An arginine on a loop of signal peptidase I from Pseudomonadota stands out at this binding site, a long, charged side chain near a tryptophan and a phenylalanine. That enzyme is our target, and our binder is a 65-residue miniprotein that meets it with two helices and a tail. All structures and binding effects here are computed estimates that await experimental confirmation.

Target: MKPVFGNAADPALSSRGWFVGHFMPGEDNPLRTHDVEMKWFAHAKGETRSEWSPPSPVRTLNILVRGRFVLLFPDEEVLLQHEGDYVFFGPDIAHSYRCEEDSVIMTVRWPSGPR

Starting binder: SLEDMTRKEQEEVYKEEIPVLQEKLKELKEELKNNGGLSEKERRELKEEIADTEGQIVIDKAPPV

Backbone model:
Amino acid sequence: MKPVFGNAADPALSSRGWFVGHFMPGEDNPLRTHDVEMKWFAHAKGETRSEWSPPSPVRTLNILVRGRFVLLFPDEEVLLQHEGDYVFFGPDIAHSYRCEEDSVIMTVRWPSGPR
Amino acid sequence: SLEDMTRKEQEEVYKEEIPVLQEKLKELKEELKNNGGLSEKERRELKEEIADTEGQIVIDKAPPV
Repeated sequence: MKPVFGNAADPALSSRGWFVGHFMPGEDNPLRTHDVEMKWFAHAKGETRSEWSPPSPVRTLNILVRGRFVLLFPDEEVLLQHEGDYVFFGPDIAHSYRCEEDSVIMTVRWPSGPR
Repeated sequence: SLEDMTRKEQEEVYKEEIPVLQEKLKELKEELKNNGGLSEKERRELKEEIADTEGQIVIDKAPPV
């Protein structure tokens, strides 16, 4: 199999920033997998979310590519402010966020599957 | 278009899509289950459409982070 390459920010290669996971098109697409799903997404300064994402069975890793971004959990906050800062959470924890400066977050979740 | 919307407006569009996709999914699954006249090719295409619809639902439900 030949290497597959692209740009995670290219909207032609993703769906709402998702570029790896079970939902990727093509029967022979090596980025179509149940092992993991990945998203690359830009958040604007001032974005916040009053709703909390409910607990789920998946594990999540958020990695800051650039910016200043706060993950909110029921009992704590985690600030991501240096390139490469990350937070791992789940399964079964609610979360939300606050974006303090224009940021890019890479999200990795596993496993990937219908739910 | 979605690119011209705020994040909050985009999330509302996605929330509105979910029940539409869920109904489409039910109809596709019932056709696969109940239509014995499908060719092998038609059955494969229907399974692919089911998988695509399931994937769209997962993406629409996904938290922003």

The arginine is target R16, with W18 and F23 nearby. At the start, binder Y14 on the first helix and I59 and D60 on the second all touch it, while the tail reaches target F69, H95 and Y97. Every mutation is made in the binder, on the best design so far.

## Position 60

Q: Is D60->E tolerated without loss of affinity?

A: No, predicted affinity is lost, so D60 stays. This aspartate forms a salt bridge with target R16. Glutamate keeps the charge and adds a carbon, which may fit less well, but the variant cannot be placed reliably enough to tell.

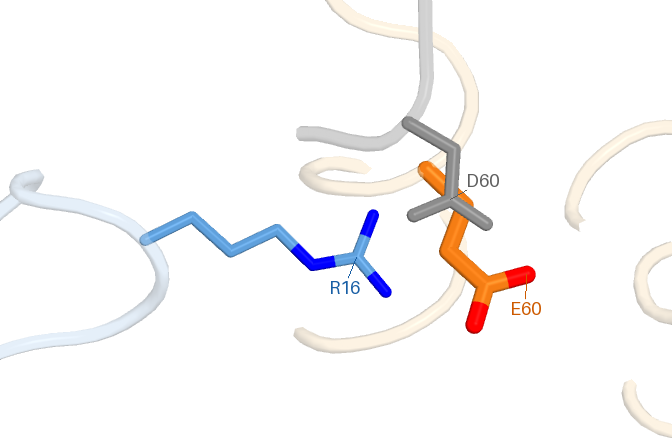
D60->E beside target R16, with the old side chain gray, the new one orange and the target's residues blue. Here and below, any dashes link polar atoms that lie close in one sampled model; some don't hold up in repeat predictions, and the text doesn't count them.

## Position 65

Q: Weaker or stronger: the binder with V65->R?

A: Weaker, by prediction. The terminal valine rests against target F69 and Y97 and makes a backbone hydrogen bond to H95. The variant's binding geometry is uncertain, but a long, charged arginine plausibly suits those rings less well. We keep valine.

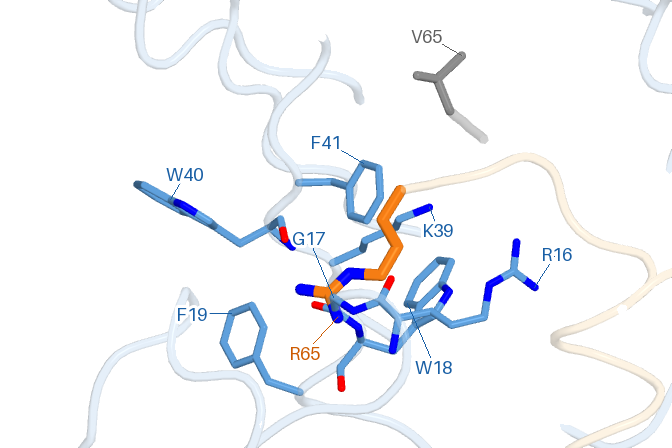
V65->R laid onto the earlier design's pose, near target R16, W18, K39 and F41.

## Positions 59 and 62

Q: Does the design with I59->V and A62->G bind more tightly than the best design so far?

A: No, it is expected to bind less tightly and is dropped. Binder I59 contacts target R16, W18 and F23, and A62 in the tail also touches W18. Both mutations remove nonpolar surface, a possible cause, though we have no dependable structure and cannot separate their effects.

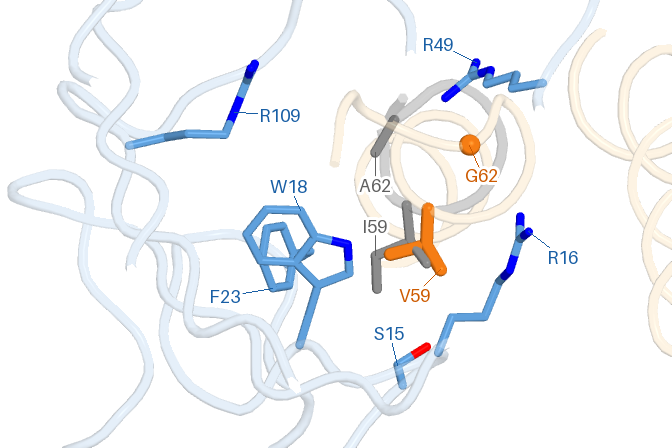
I59->V and A62->G near target R16, W18 and F23.

## Positions 7 and 14

Q: Could R7->K with Y14->F give the binder a tighter hold?

A: No, the modelled hold is looser. On the first helix, R7 lies against target F41, hydrogen-bonds to the A42 backbone and pairs with E47, while binder Y14 hydrogen-bonds to target R16. Lysine offers fewer hydrogen bonds and phenylalanine lacks the hydroxyl. Either could matter, as the new arrangement is unresolved. Neither is kept.

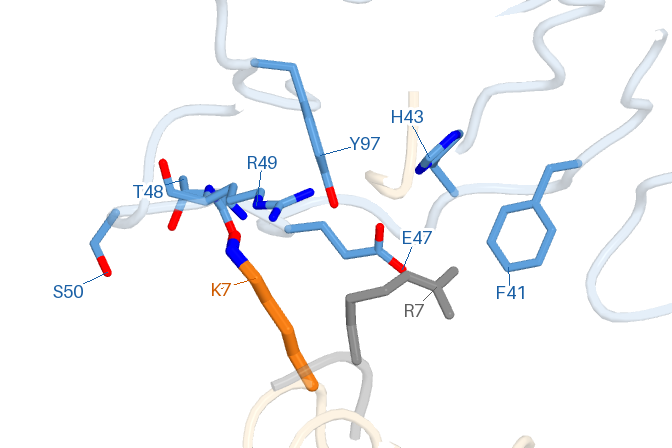
R7->K near target F41, H43 and E47.

## Position 55

Q: Is G55->S predicted to improve on the best design so far?

A: No, it is a step backward, and glycine remains. G55, on the second helix, only grazes target H22 and F23. There may be little room for a side chain, but without a trustworthy structure that is a guess.

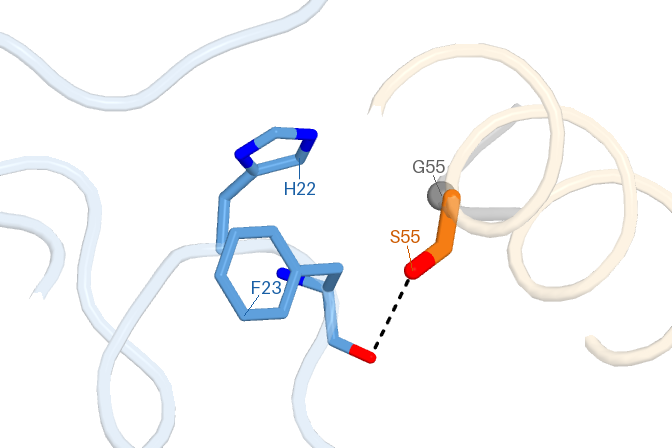
G55->S beside target H22 and F23.

## Position 14

Q: Can the binder take Y14->H without losing affinity?

A: Yes, predicted affinity is about unchanged. Tyrosine leans on target R16 and hydrogen-bonds to it. Histidine, also a ring with a polar group, might do similar work, although its placement is uncertain. With nothing gained, Y14 stays.

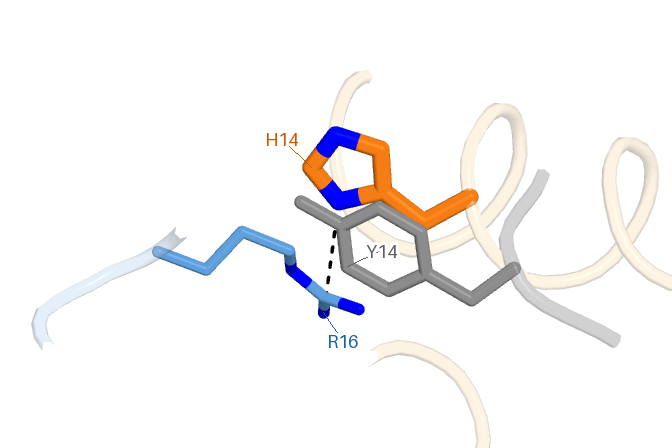
Y14->H beside target R16.

## Positions 14 and 64

Q: Weaker or stronger: the binder with Y14->E and P64->Y?

A: Weaker in the prediction, so both are discarded. Glutamate removes the ring that meets target R16. Tyrosine replaces a tail proline that sits against target R49 and Y97 and makes a backbone hydrogen bond to K39. No clear binding mode emerges to show which mutation is responsible.

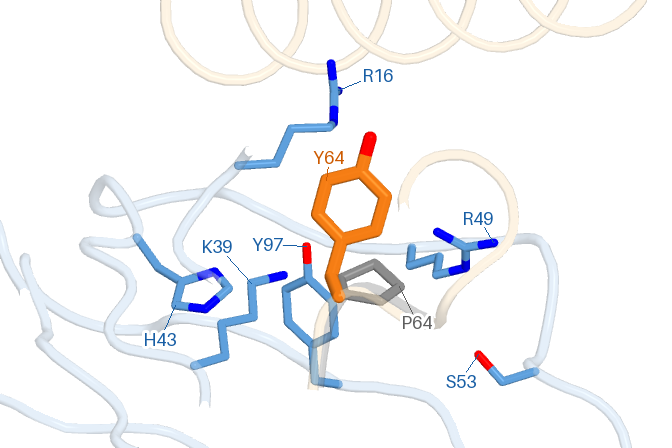
P64->Y near target K39, R49 and Y97.

## Positions 48 and 64

Q: Does the design with E48->Q and P64->E bind more tightly than the best design so far?

A: Yes, far more tightly by prediction, and both mutations carry forward. On the second helix, E48 sits near the like charge of target E27, whereas neutral Q48 settles against G26 and E27. In the tail, E64 retains the backbone bond to target K39 and adds a hydrogen bond to Y97.

Elsewhere, binder D52 gains contact with target P25 and a hydrogen bond to the G26 backbone. Binder E11 switches its salt bridge from target R49 to R16 and leaves the like-charged E51. Less repulsion and new hydrogen bonds probably both help, but neither mutation can claim the gain alone.

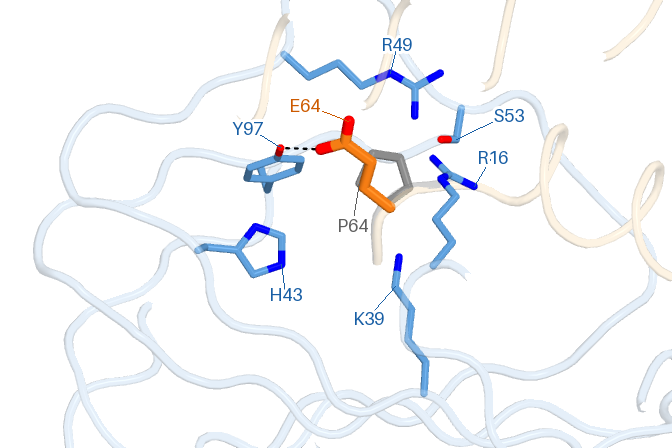
P64->E near target K39, R49 and Y97.

## Positions 8 and 62

Q: Could K8->A with A62->L tighten the binder's hold?

A: Yes, the computed hold is tighter, making this the best design so far. Position 8, on the first helix, has no steady target contact before or after. Leucine at 62 keeps alanine's contacts with target R16 and W18 and also reaches F23. Covering more aromatic surface is the likely benefit, though the mutations come together and salt bridges also rearrange.

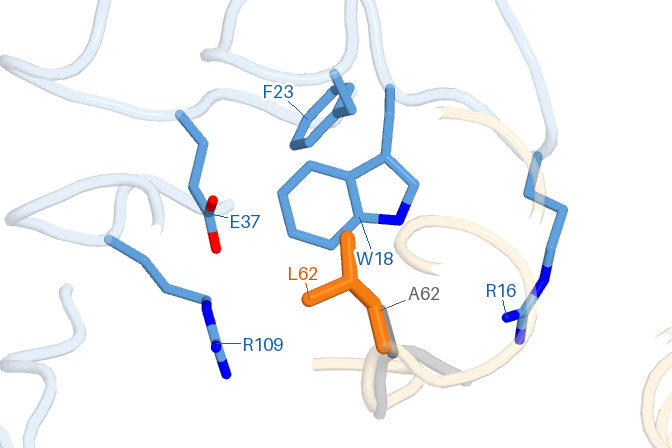
A62->L near target R16, W18 and F23.

## Positions 62 and 63

Q: Would you expect L62->D with P63->V to be an improvement?

A: It is a predicted step backward, and neither is kept. Binder D62 gains a salt bridge with target R109 and a hydrogen bond to W18, but loses leucine's contact with F23. Binder V63 trades proline's contact with target R109 for backbone bonds to R49 and S53. The new polar contacts may not repay the lost nonpolar cover and tail stiffness.

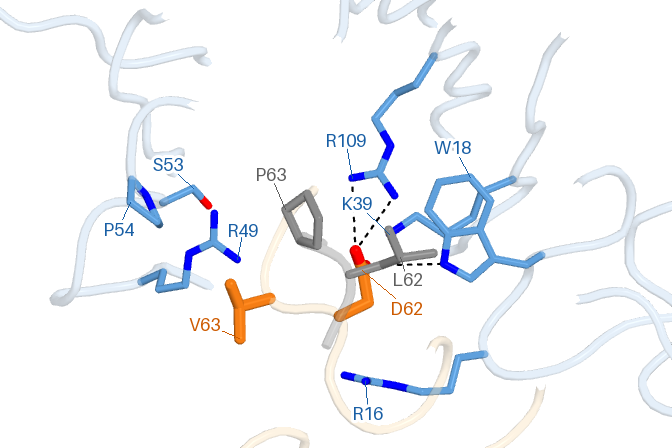
L62->D and P63->V near target W18, R49, S53 and R109.

## Positions 11 and 58

Q: Are E11->Y and V58->W tolerated without loss of affinity?

A: No, computed affinity falls, and both are dropped. Binder Y11 still touches target R49 but cannot form glutamate's salt bridge. On the second helix, W58 keeps valine's contacts with target H22 and F23 and extends to G113 and P114, while binder D60 loses its backbone bond to target R16. The polar losses may outweigh the added surface.

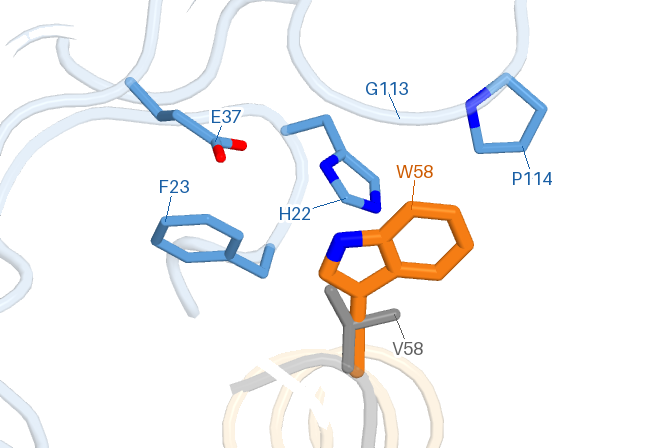
V58->W near target H22, F23, G113 and P114.

## Position 59

Q: Weaker or stronger: the binder with I59->L?

A: Much weaker, as modelled, so isoleucine stays. Leucine retains contact with target S15 and F23 and the backbone bond to R16, but leans on W18 in place of R16. Binder Q48, Q56 and D60 lose hydrogen bonds, although Y14 and D60 gain other links to target R16. Moving the side chain's branch may shift how the helix sits, but the contacts do not fully explain so large a loss.

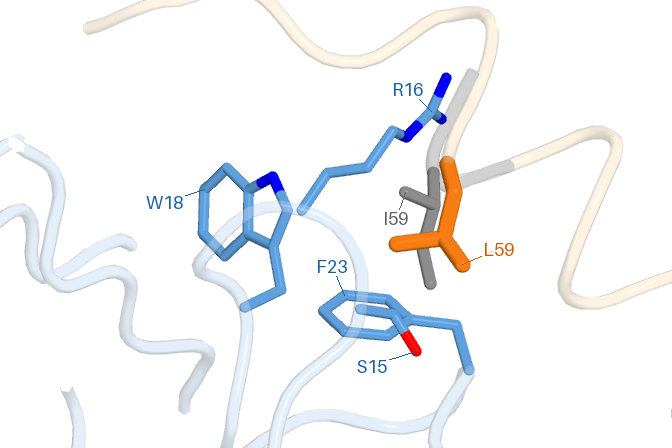
I59->L among target S15, R16, W18 and F23.

## Position 22

Q: Does the Q22->E design bind more tightly than the best design so far?

A: No, it is predicted to bind about as tightly, and Q22 remains. Neither residue at this first-helix position makes lasting contact with the target, which probably explains why the added charge matters little.

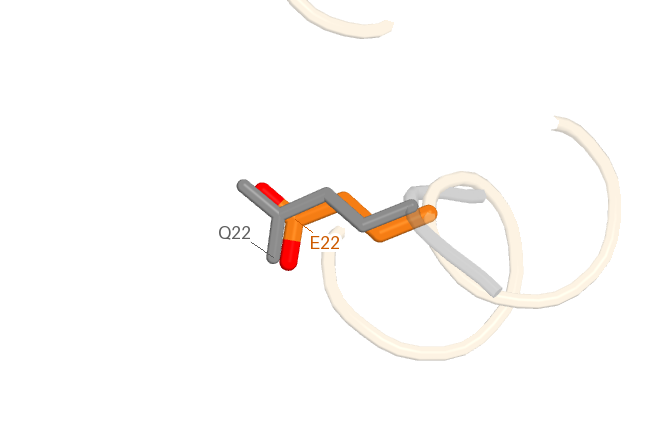
Q22->E, with no target residue close enough to be drawn.

## Positions 58 and 64

Q: Could V58->P with E64->Q give a tighter hold?

A: No, the expected hold is far looser, and we keep neither. Binder V58 rests on target H22 and F23, and proline may distort its helix. Binder E64 at this stage forms salt bridges with target R16 and K39, which glutamine cannot make. The variant has no reliable placement, so both explanations are tentative.

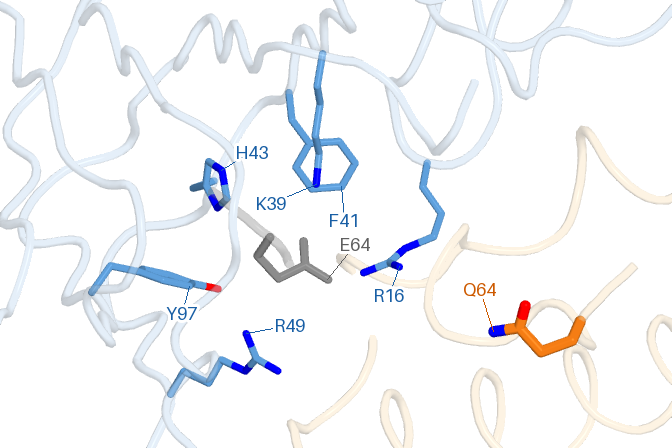
E64->Q laid onto the earlier design's pose, near target R16, K39 and Y97.

## Position 60 again

Q: Is D60->N predicted to improve on the best design so far?

A: Yes, it is an improvement and carries forward. Aspartate here makes a backbone hydrogen bond to target R16, which asparagine hardly touches. Binder E11 moves its salt bridge from target R49 to R16, and binder E64 exchanges its bridges with target R16 and K39 for a hydrogen bond to Y97. Removing a charge may ease the crowding of acidic groups around R16, though the contacts alone give no clear reason.

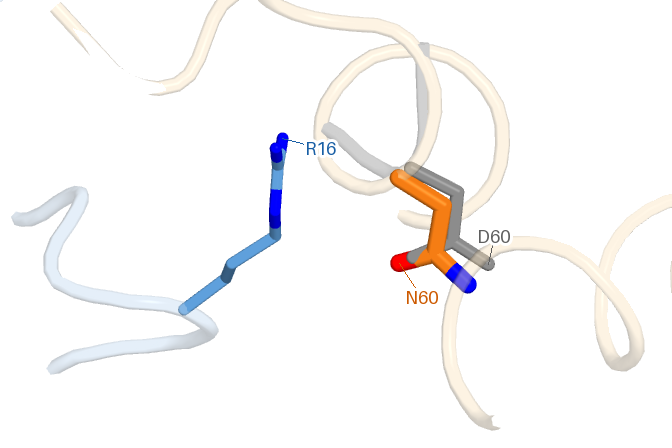
D60->N beside target R16.

## Positions 44 and 58

Q: Can the binder take R44->Y and V58->I without losing affinity?

A: No, predicted affinity drops, so both are set aside. On the second helix, R44 only brushes target E27, whereas tyrosine lies against it and forms a hydrogen bond. Binder I58 meets target H22 and F23 as valine does. Binder Q48 loses its packing against target G26 and E27, so the tyrosine may displace a useful neighbour, though extra bulk at 58 could also contribute.

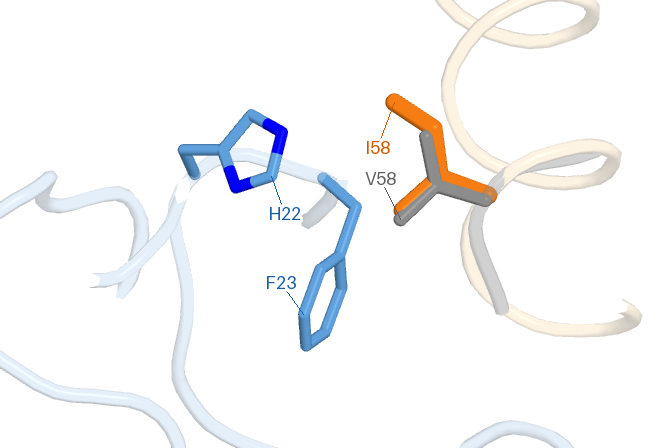
V58->I beside target H22 and F23.

## Positions 62 and 64

Q: Weaker or stronger: the binder with L62->K and E64->P?

A: Weaker, as computed, and neither is adopted. Lysine preserves leucine's contacts and pairs with target E37, but brings a positive charge near R109. Proline gives up glutamate's salt bridge with target R49 and hydrogen bond to Y97, while also removing a like charge near E47. The new repulsion or the lost bonds could account for the decline.

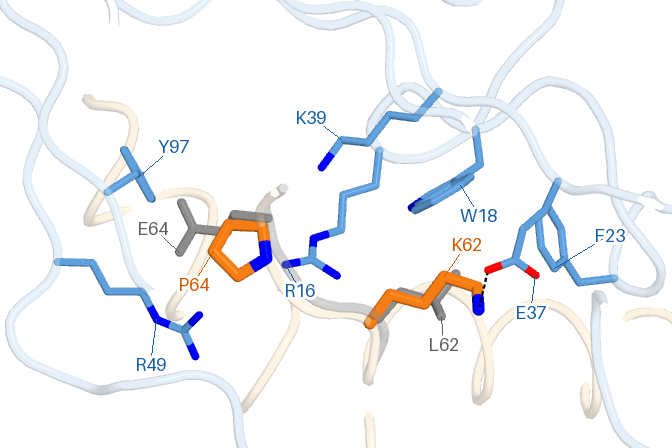
L62->K and E64->P near target W18, E37, R49 and Y97.

## Positions 60 and 62

Q: Does the design with N60->W and L62->R bind more tightly than the best design so far?

A: No, far less tightly by prediction, and it is dropped. Binder W60 lies against target R16, which asparagine only skims, and binder Y14 loses its packing there. Binder R62 bonds to target E37 and the G113 backbone, but leaves F23 and approaches positively charged R109. Charge again seems a poor substitute for leucine, though tryptophan may share the blame.

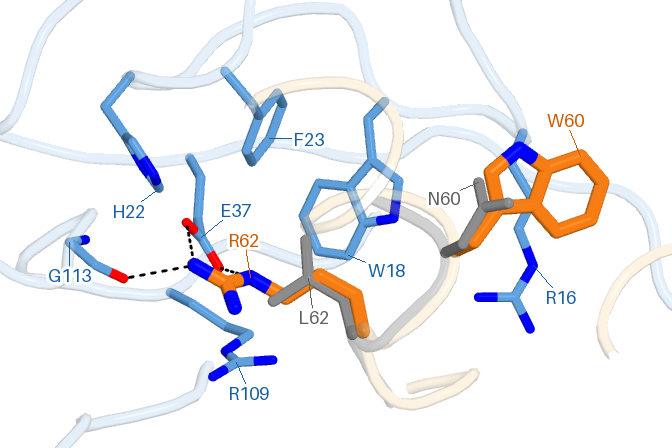
N60->W and L62->R near target R16, F23, E37 and R109.

## Position 59 again

Q: Could I59->W give the binder a tighter hold?

A: No, the modelled hold is far looser, and I59 stays. Isoleucine nestles among target S15, W18 and F23, with a backbone bond to R16. The variant's position is undetermined, but since leucine also fares badly, this spot probably depends on shape as well as nonpolar character.

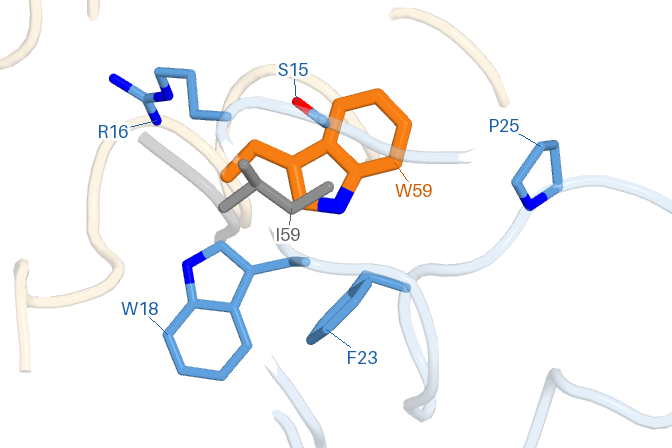
I59->W near target S15, R16, W18 and F23.

## What this target wants

The best design overall carries K8->A, E48->Q, D60->N, A62->L and P64->E. It is predicted to bind far better than the start, with a confidently modelled interface.

Final binder: SLEDMTRAEQEEVYKEEIPVLQEKLKELKEELKNNGGLSEKERRELKQEIADTEGQIVINKLPEV

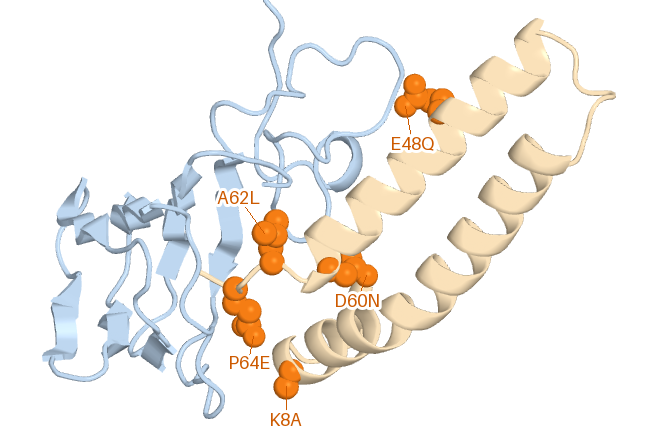
The whole final complex, with the target pale blue, the binder pale orange and side chains that differ from the start as orange spheres.

The predictions favor aliphatic side chains over target H22, W18 and F23: valine at binder position 58, leucine at 62 and especially isoleucine at 59, with glycine nearby at 55. Around target R16, they favor binder E11, a polar ring at 14 and neutral asparagine at 60. Binder R7 covers target F41 and E47, while neutral Q48 joins D52 against the target loop from P25 to E27. In the tail, they favor proline at 63, glutamate at 64 to bond with target R49 and Y97, and valine at 65 against target F69 and Y97.

They argue against reshaping 59, placing charge at 62, using arginine at 65, adding bulk or proline at 58, and setting an acid at 48 beside target E27. Several of these preferences rest on paired mutations and are less certain. Throughout, an added contact has to be weighed against those it displaces.